# Fitting a helical minibinder to a GNAT acetyltransferase

How does a binder grip a surface where oily and charged groups lie side by side? On this GNAT family N-acetyltransferase from Rhodobacterales, tryptophan rings and other nonpolar side chains share the site with arginines, acids and exposed loop backbone. Covering nonpolar surface is generally favorable, but a polar group stripped of water needs a new partner.

Target sequence: MIDLLAPDDAPTPAMLRAWFEAAHTGAGTPFLPPDHADALARYALLRGEGVSMMEAVAPAFRDPPRDVSWEILGDDAPGQNWHDHRDPQRAYALFRQKLDWARRDRARLDYKLWLRPAGDA

Starting minibinder, 93 residues: MTKAEKEAEKFLKKIKKELKEFLEKIKNSKDKSKAFKELKKKKKETLKAVPKFIEKLGEKYGDQVTEDLVDDIYEKARDILRAFMFEFMDLMD

Folding the sequences together gives this model.
């Protein structure tokens, strides 16, 4: 079966597994292009996990990165960060919002993600 | 190891110690909302401290402060901050 996602845009299962594992370490994932970061976030959602924290960098500065945006996802509004809701679906919606804003602003960003399993708030 | 490299190592160790002390303070906090507000402030202060330190290092040691050293300081500072943020998120869990 040919995957209808473009080969360059679709990570392999092995890549997703490696990124998922890395997302539970202090270092987080590698910096991922937006399509790969989204694929990981959706993979995590299906496994009952949400993006808790992310780090964004423009690729031109990634190595060595000097201008990096770090955030606890949703912490810009009361009640919206991971520890307020612990809901993978809510976390994914917030993460999508960040990707859509970056695209609208024509910002070329790569992302490190951290994942946490669903739980009680 | 140059003098600038030794100063950079001391700076990074100081940052790591300060972040560890912050985590100990927060570990006993009953008010998670306040903890997140204090984290935001501490993160901002830490991120500002790095370029400020590099500027002073360059003023003091000139040619010893190469682009490679600057990049190394930034990368190590980010590693320290990532580990700190991860531990903070774990404590709030």

All structures here are computed rather than measured, as is each verdict on whether a change strengthens binding, weakens it or leaves it alone. Every mutant is compared with its parent, the best design so far, and mutations always refer to the binder.

## 1. Asp71Met and Asp90Trp

On binder helix 3, Asp71 touches target Pro64 and forms a salt bridge with Arg66, while Asp90 pairs with target Arg116. What happens when both acids become large and nonpolar?

Result: The pair is predicted to impair binding. Met71 only grazes target Pro64, and Trp90 scarcely reaches Arg116. The mutant probably surrenders charge pairing for too little packing.

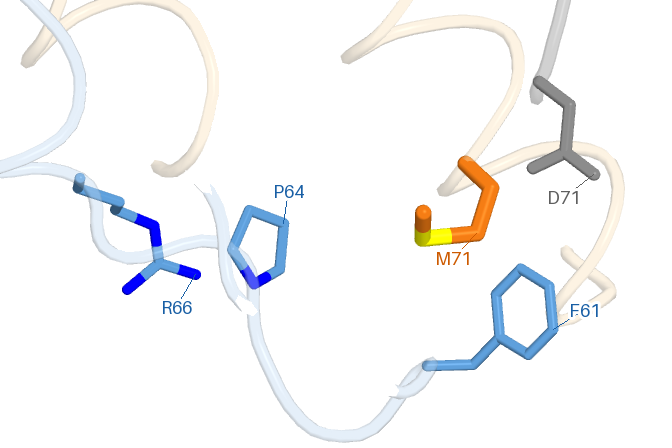
Asp71Met beside target Pro64 and Arg66, with the old side chain gray, the new one orange and target residues blue. Only one of the repeated predictions is pictured each time, with dashes for its possible hydrogen bonds; the text goes by what most predictions agree on, which may be fewer bonds.

## 2. Arg82Tyr and Met89Glu

Arg82, also on helix 3, pairs with target Glu55 and lies against Trp70, Lys112 and Trp114. Binder Met89 covers target Met53 and Ile72. How do tyrosine and glutamate fare in their places?

Result: They are predicted to impair binding severely. No reliable bound arrangement emerges, so new contacts cannot be read. Losing the salt bridge and putting charge against nonpolar surface are both plausible causes.

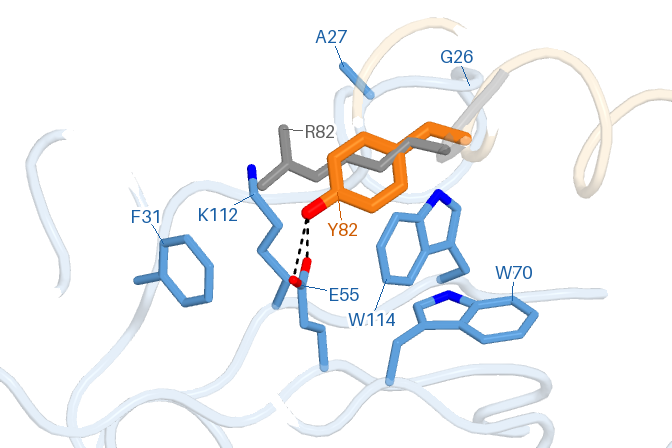
Arg82Tyr among target Glu55, Trp70, Lys112 and Trp114.

## 3. Asp71Ile and Asp93Tyr

Binder Asp71 meets target Pro64 and Arg66, and the terminal Asp93 forms salt bridges with target Arg86 and Arg116. What do a branched chain and a ring bring?

Result: Binding is predicted to be impaired. The binder shifts, Ile71 finds no lasting partner, and Tyr93 rests on target His83 and hydrogen-bonds to Asp84. Salt bridges gained elsewhere apparently do not repay the losses.

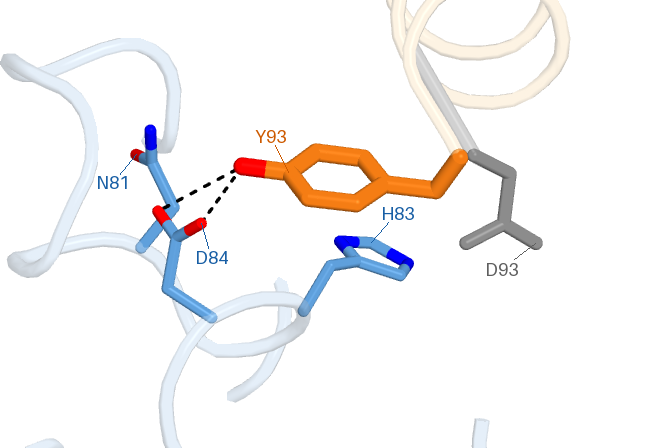
Asp93Tyr near target Asn81, His83 and Asp84, with the parent overlaid on the mutant's pose.

## 4. Arg78Phe, Arg82Tyr and Met89Ser

On helix 3, Arg78 hydrogen-bonds to the backbone of target Pro65 and touches Val68 and Trp70. Arg82 pairs with target Glu55, and Met89 covers target Met53 and Ile72. What if both arginines turn aromatic and the methionine shrinks?

Result: The combination is predicted to impair binding greatly, and the binder cannot be placed with confidence. Any of the three mutations could contribute.

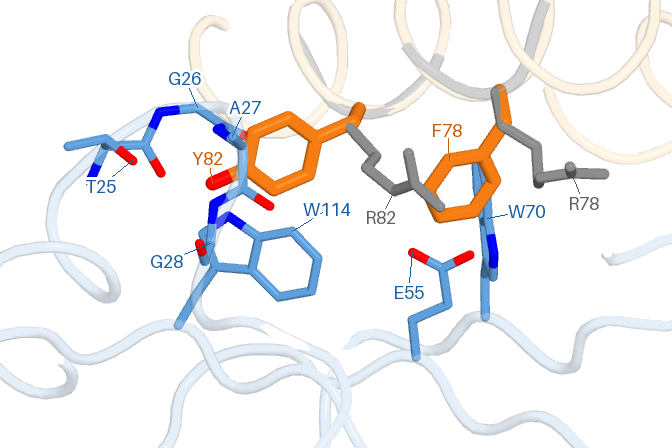
Arg78Phe and Arg82Tyr on the parent's pose, near target Glu55, Trp70 and Trp114.

## 5. Asp71Arg and Met89Phe

Binder Asp71 pairs with target Arg66, while Met89 lies on target Met53 and Ile72. What follows from reversing the first one's charge and giving the second a ring?

Result: This mutant is predicted to impair binding sharply, with no dependable complex to inspect. Arg71 may repel target Arg66, and rigid phenylalanine may fit poorly where methionine can bend.

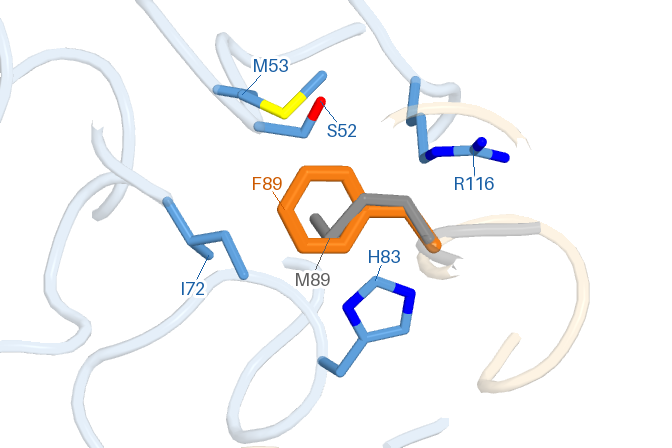
Met89Phe on the parent's pose, near target Met53, Ile72 and His83.

## 6. Arg78Trp and Asp90Asn

Binder Arg78 bonds to the backbone of target Pro65 beside Val68 and Trp70, and Asp90 pairs with target Arg116. How do neutral hydrogen-bonding side chains compare?

Result: They are predicted to improve binding, and this mutant becomes the parent. Trp78 keeps the backbone bond and lies against target Pro65 and Val68, while Asn90 hydrogen-bonds to target Arg116. Tryptophan plausibly suits this loop by offering both a donor and a broad nonpolar face, though either mutation could supply the gain.

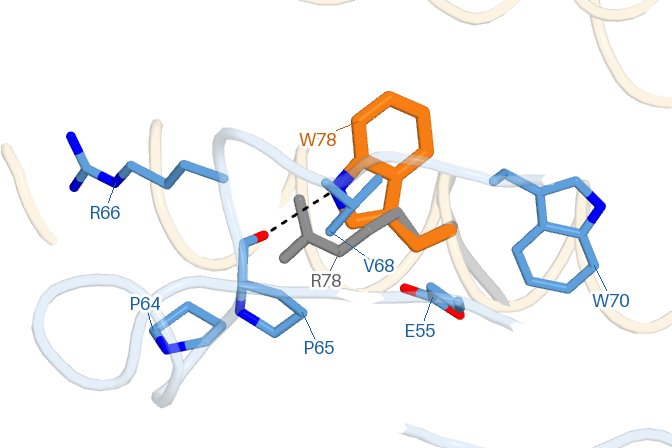
Arg78Trp beside target Pro65, Val68 and Trp70.

## 7. Leu47Gln and Met89Gln

Leu47, on binder helix 2, touches target Trp70, and Met89 covers target Met53 and Ile72. What does a polar amide do at each position?

Result: Predicted binding is essentially unchanged, so the parent stays. Gln47 retains target Trp70 and hydrogen-bonds to the Val68 backbone. Gln89 bonds to target Ser52 and touches Met53 and His83. The new bonds may just offset the cost of taking amides out of water.

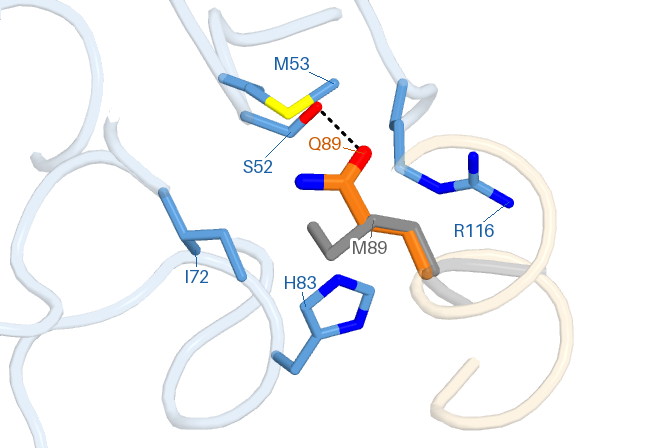
Met89Gln among target Ser52, Met53, Ile72 and His83.

## 8. Lys43Arg and Leu47Gln

On helix 2, Lys43 hydrogen-bonds to the backbone of target Trp70, the residue that binder Leu47 leans on. What happens with arginine and glutamine here?

Result: Binding is predicted to improve, and both mutations carry forward. Arg43 lies against target Trp70, and Gln47 bonds to the target's Val68 backbone. Arginine's flat, charged end may suit the aromatic ring, but its contribution is not isolated.

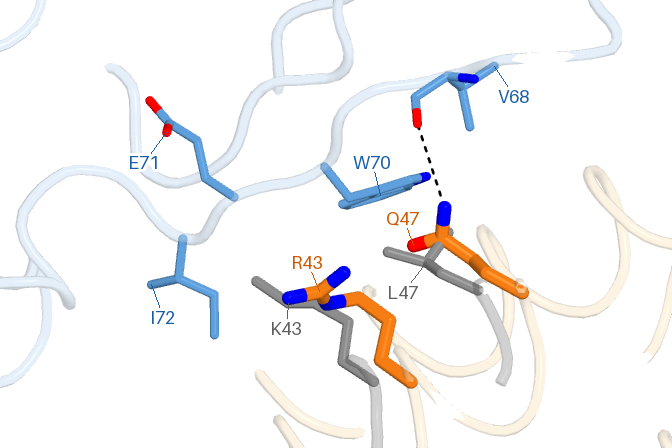
Lys43Arg and Leu47Gln beside target Val68 and Trp70.

## 9. Tyr74Asp, Glu75Tyr and Arg82Tyr

Along helix 3, Tyr74 rests on target Arg66, Glu75 touches target Pro64, and Arg82 pairs with target Glu55. How does the site respond to redistributed rings and charges?

Result: The changes are predicted to impair binding heavily, leaving the binder's position uncertain. Every mutant containing Arg82Tyr has fared this way, which casts suspicion on it, although it never appears alone.

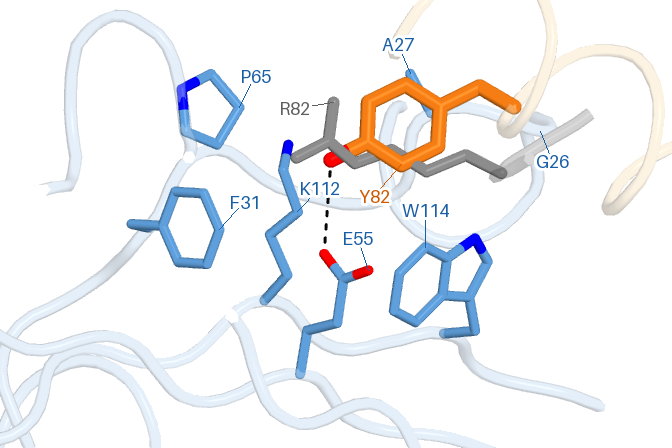
Arg82Tyr near target Glu55, Lys112 and Trp114.

## 10. Leu81Val, Arg82Asp and Phe86Met

Binder Leu81 grazes target Trp70, Arg82 pairs with target Glu55, and Phe86 nestles against target His24, Thr25, Gly26 and Trp114. What comes of smaller side chains, one oppositely charged?

Result: Predicted binding is greatly impaired, and no trustworthy complex is found. Asp82 would probably repel target Glu55, while methionine may not replace the ring's broad contact.

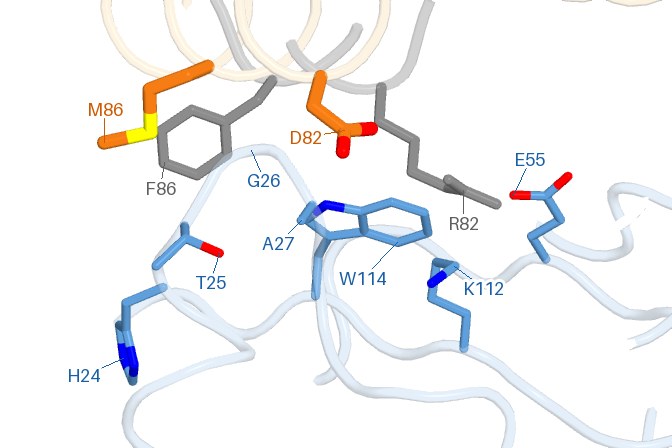
Arg82Asp and Phe86Met near target His24, Glu55 and Trp114.

## 11. Arg43Trp and Met89Asp

Binder Arg43 lies on target Trp70. Met89 touches target Met53, Ile72 and His83, with a backbone hydrogen bond to the last. What if one position loses a charge and the other gains one?

Result: The exchange is predicted to impair binding. Trp43 still touches target Trp70, while Asp89 hydrogen-bonds to target Ser52 and His83 and pairs with Arg116, but leaves Ile72. These polar contacts may not cover the cost of partly burying an acid, and replacing Arg43 may also matter.

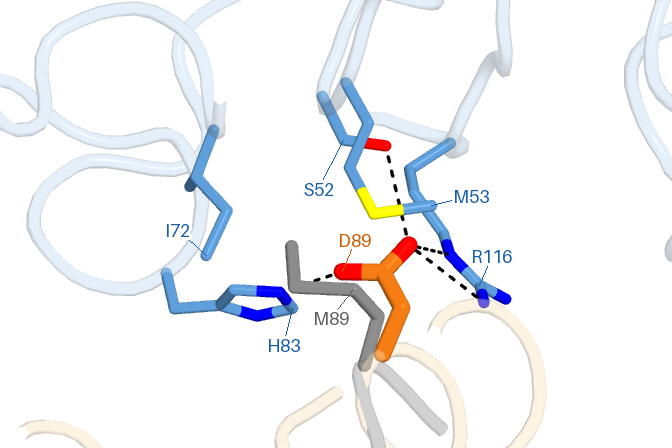
Met89Asp among target Ser52, Met53, His83 and Arg116.

## 12. Arg43Leu and Asp93Tyr

Binder Arg43 contacts target Trp70, while Asp93 hydrogen-bonds to target His83 and pairs with Arg86 and Arg116. What is the effect of removing both charges?

Result: Doing so is predicted to impair binding strongly. Leu43 keeps contact with target Trp70, and Tyr93 lies against target Trp82, His83 and Arg116, bonding to the His83 backbone. The terminal salt bridges vanish and binder Met89 loses target Ile72, losses that probably outweigh the added packing.

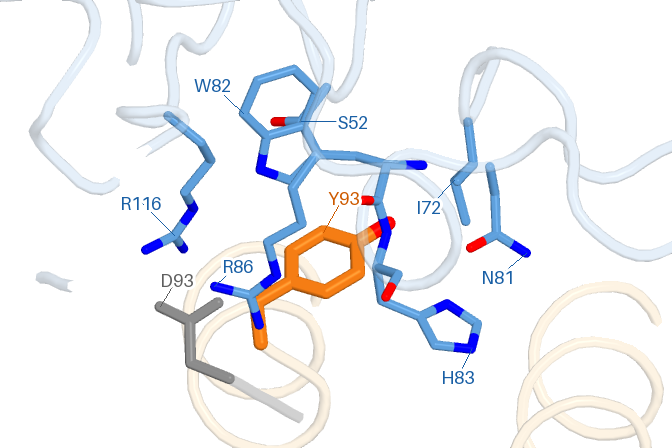
Asp93Tyr near target Trp82, His83, Arg86 and Arg116.

## 13. Tyr74Glu and Asp93Leu

Binder Tyr74 leans on target Arg66, and Asp93 engages target His83, Arg86 and Arg116. What if the negative charge moves from position 93 to 74?

Result: Binding is predicted to be severely impaired. Without a credible bound structure, we cannot tell whether Glu74 reaches target Arg66. Losing the ring, the terminal salt bridges or both may be responsible.

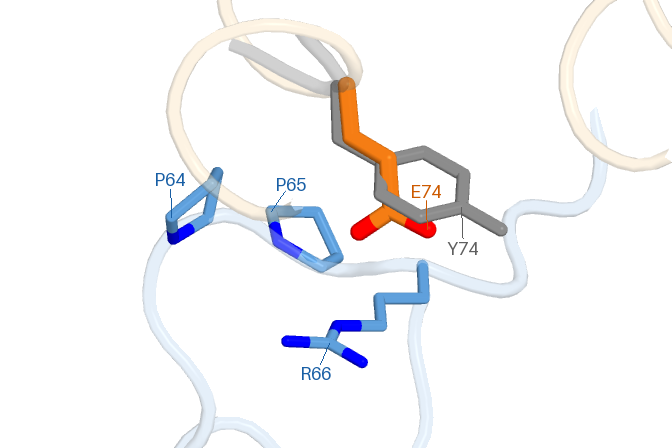
Tyr74Glu on the parent's pose, beside target Pro64, Pro65 and Arg66.

## 14. Glu75Gly, Met92Glu and Asp93Glu

Binder Glu75 touches target Pro64. Met92 rests on target His83, with a backbone hydrogen bond to Arg86, and Asp93 engages target His83, Arg86 and Arg116. How do a glycine and a more acidic tail perform?

Result: Together they are predicted to impair binding. Gly75 hardly meets target Pro64, and both new glutamates merely brush target Arg86. Charge apparently needs suitable geometry too, and glycine may loosen the helix.

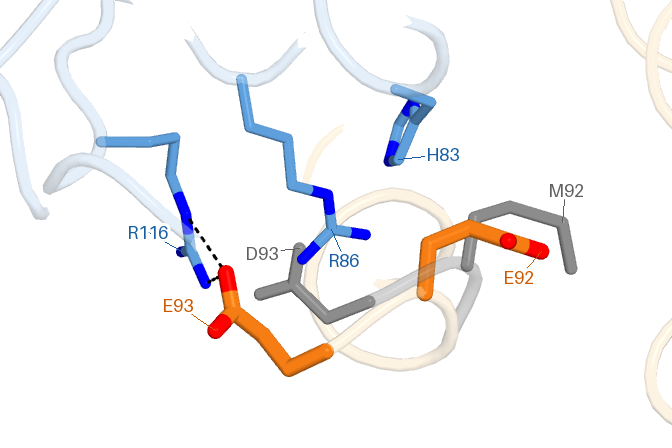
Met92Glu and Asp93Glu near target His83, Arg86 and Arg116.

## 15. Phe86Asp, Met92Ser and Asp93Asn

Binder Phe86 fits against target His24, Thr25, Gly26 and Trp114. Met92 covers target His83, and Asp93 pairs with target Arg86 and Arg116. What do small polar replacements achieve?

Result: They are predicted to impair binding drastically, and the binder's placement is unresolved. Lost nonpolar packing and lost terminal charge are both likely contributors.

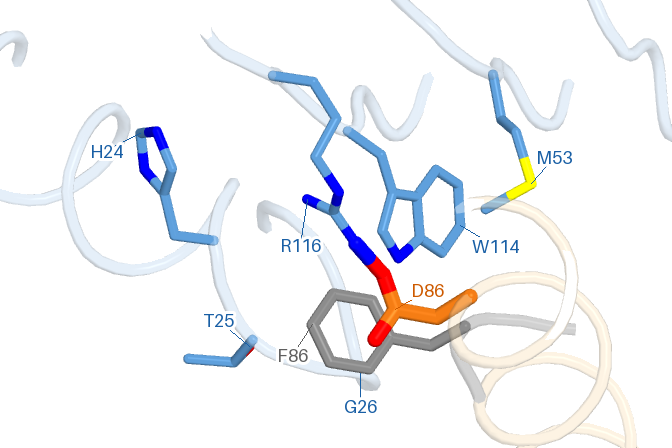
Phe86Asp among target His24, Thr25, Gly26 and Trp114.

## 16. Gln47Asp, Glu75Ala and Leu81Ile

Binder Gln47 bonds to the target's Val68 backbone, Glu75 touches target Pro64, and Leu81 skims target Trp70. What follows from adding one acid, removing another and reshaping the leucine?

Result: The trio is predicted to improve binding and gives the new parent. Asp47 hydrogen-bonds to target Trp70, Ala75 keeps target Pro64, and Ile81 has no persistent contact. Binder Arg43 also gains a salt bridge to target Glu55, so part of the benefit may be indirect. No single mutation can claim it.

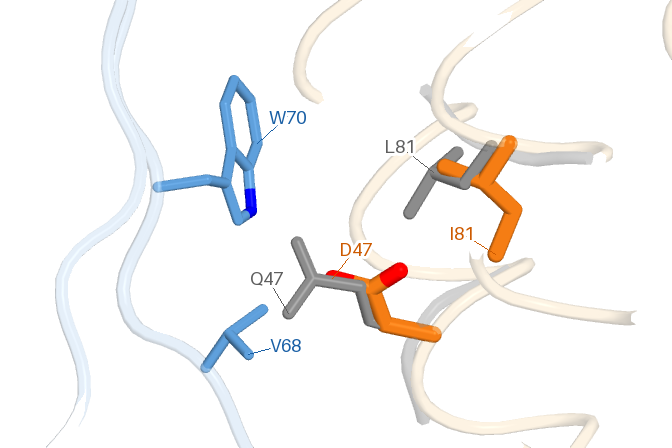
Gln47Asp and Leu81Ile beside target Val68 and Trp70.

## 17. Arg43Lys and Asn90Ile

Binder Arg43 now engages both target Glu55 and Trp70, while Asn90 hydrogen-bonds to target Arg116. How do another cation and a nonpolar side chain compare?

Result: Predicted binding is impaired. Lys43 touches target Trp70 without the Glu55 bridge, Ile90 scarcely meets target Arg116, and binder Asp47 loses its bond to target Trp70. Arginine may support a local network that lysine cannot, though the loss at position 90 could matter as much.

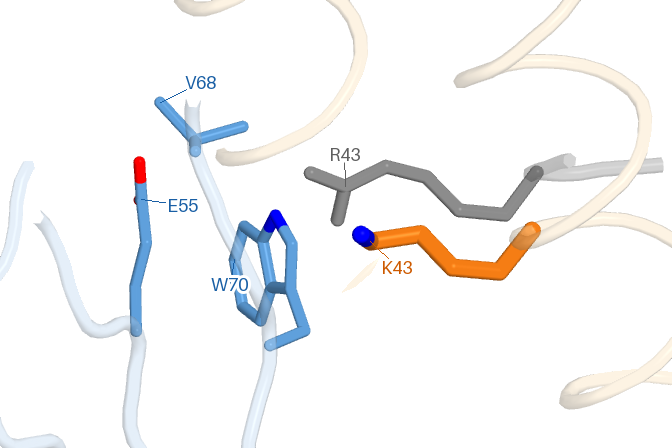
Arg43Lys near target Glu55, Val68 and Trp70.

## 18. Lys20Asp and Trp78His

Lys20, on binder helix 1, has no regular target partner. Trp78 bonds to the backbone of target Pro65 and covers Val68. What do a charge reversal and a smaller ring do?

Result: They are predicted to impair binding substantially. His78 touches target Pro65 and Trp70 but lacks the backbone bond, and the binder's links to target Arg62 and Arg66 thin out. The ring change is the likelier cause, although Asp20, still without a target partner, could affect the binder's fold.

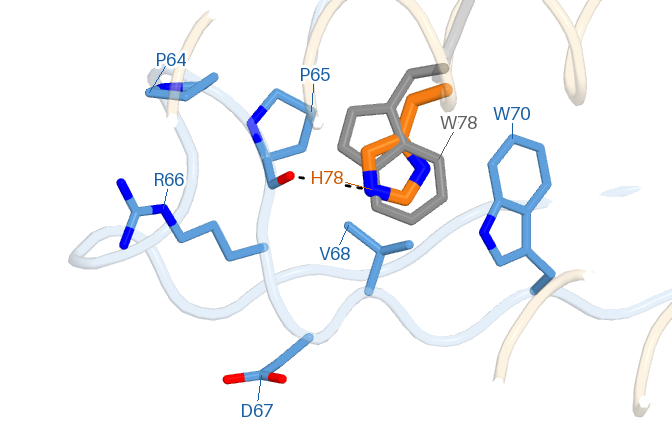
Trp78His beside target Pro65, Val68 and Trp70.

## 19. Arg43Tyr and Lys44Met

Binder Arg43 pairs with target Glu55 and lies on Trp70, which binder Lys44 only brushes. What happens when both cations become neutral?

Result: This pair is predicted to impair binding greatly. Tyr43 touches target Trp70 and bonds to its backbone, while Met44 makes no stable contact. Losing the salt bridge from position 43, along with binder Asp47's bond to target Trp70, may explain the drop.

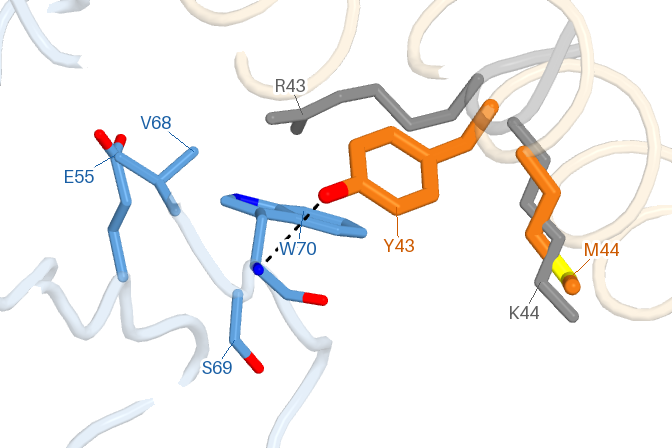
Arg43Tyr and Lys44Met near target Glu55, Val68 and Trp70.

## What does this target want?

The best design overall is mutant 16, which is predicted to bind far better than the start and has a confidently modelled interface. It carries Lys43Arg, Leu47Asp, Glu75Ala, Arg78Trp, Leu81Ile and Asp90Asn.

Final sequence: MTKAEKEAEKFLKKIKKELKEFLEKIKNSKDKSKAFKELKKKRKETDKAVPKFIEKLGEKYGDQVTEDLVDDIYAKAWDIIRAFMFEFMNLMD

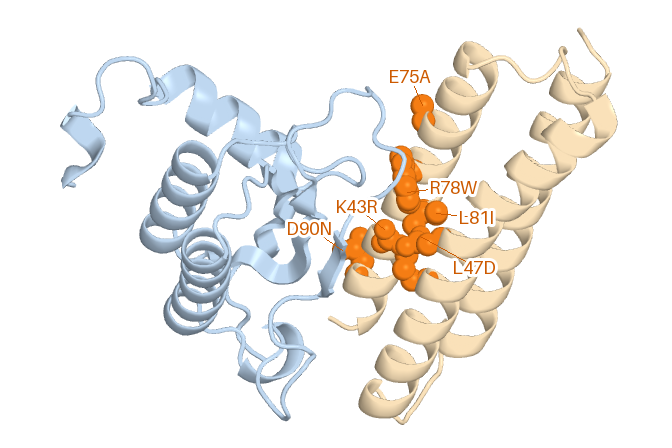
The final complex, with the target pale blue, the binder pale orange and side chains that differ from the start as orange spheres.

Because the mutations come in groups, preferences at single positions are inferences. Along binder helix 3, the predictions favor tryptophan at 78 for the target's Pro65 backbone and Val68, arginine at 82 for target Glu55, and phenylalanine at 86 against target His24 and Trp114. Flexible methionines at 85 and 89 cover target Met53 and Ile72, although glutamine appears tolerable at 89. On helix 2, the favored pair is Arg43 and Asp47, which together engage target Trp70 and Glu55.

At the edges, the predictions favor partners for the target's arginines: binder Glu67 and Asp71 for Arg62 and Arg66, Tyr74 against Arg66, a hydrogen-bonding Asn90 for Arg116, and the short acid Asp93 for Arg86 and Arg116. They disfavor replacing binder Arg82, shrinking the rings at 78 and 86, placing acids at 86 or 89, and trading the polar contacts at the edges for nonpolar bulk.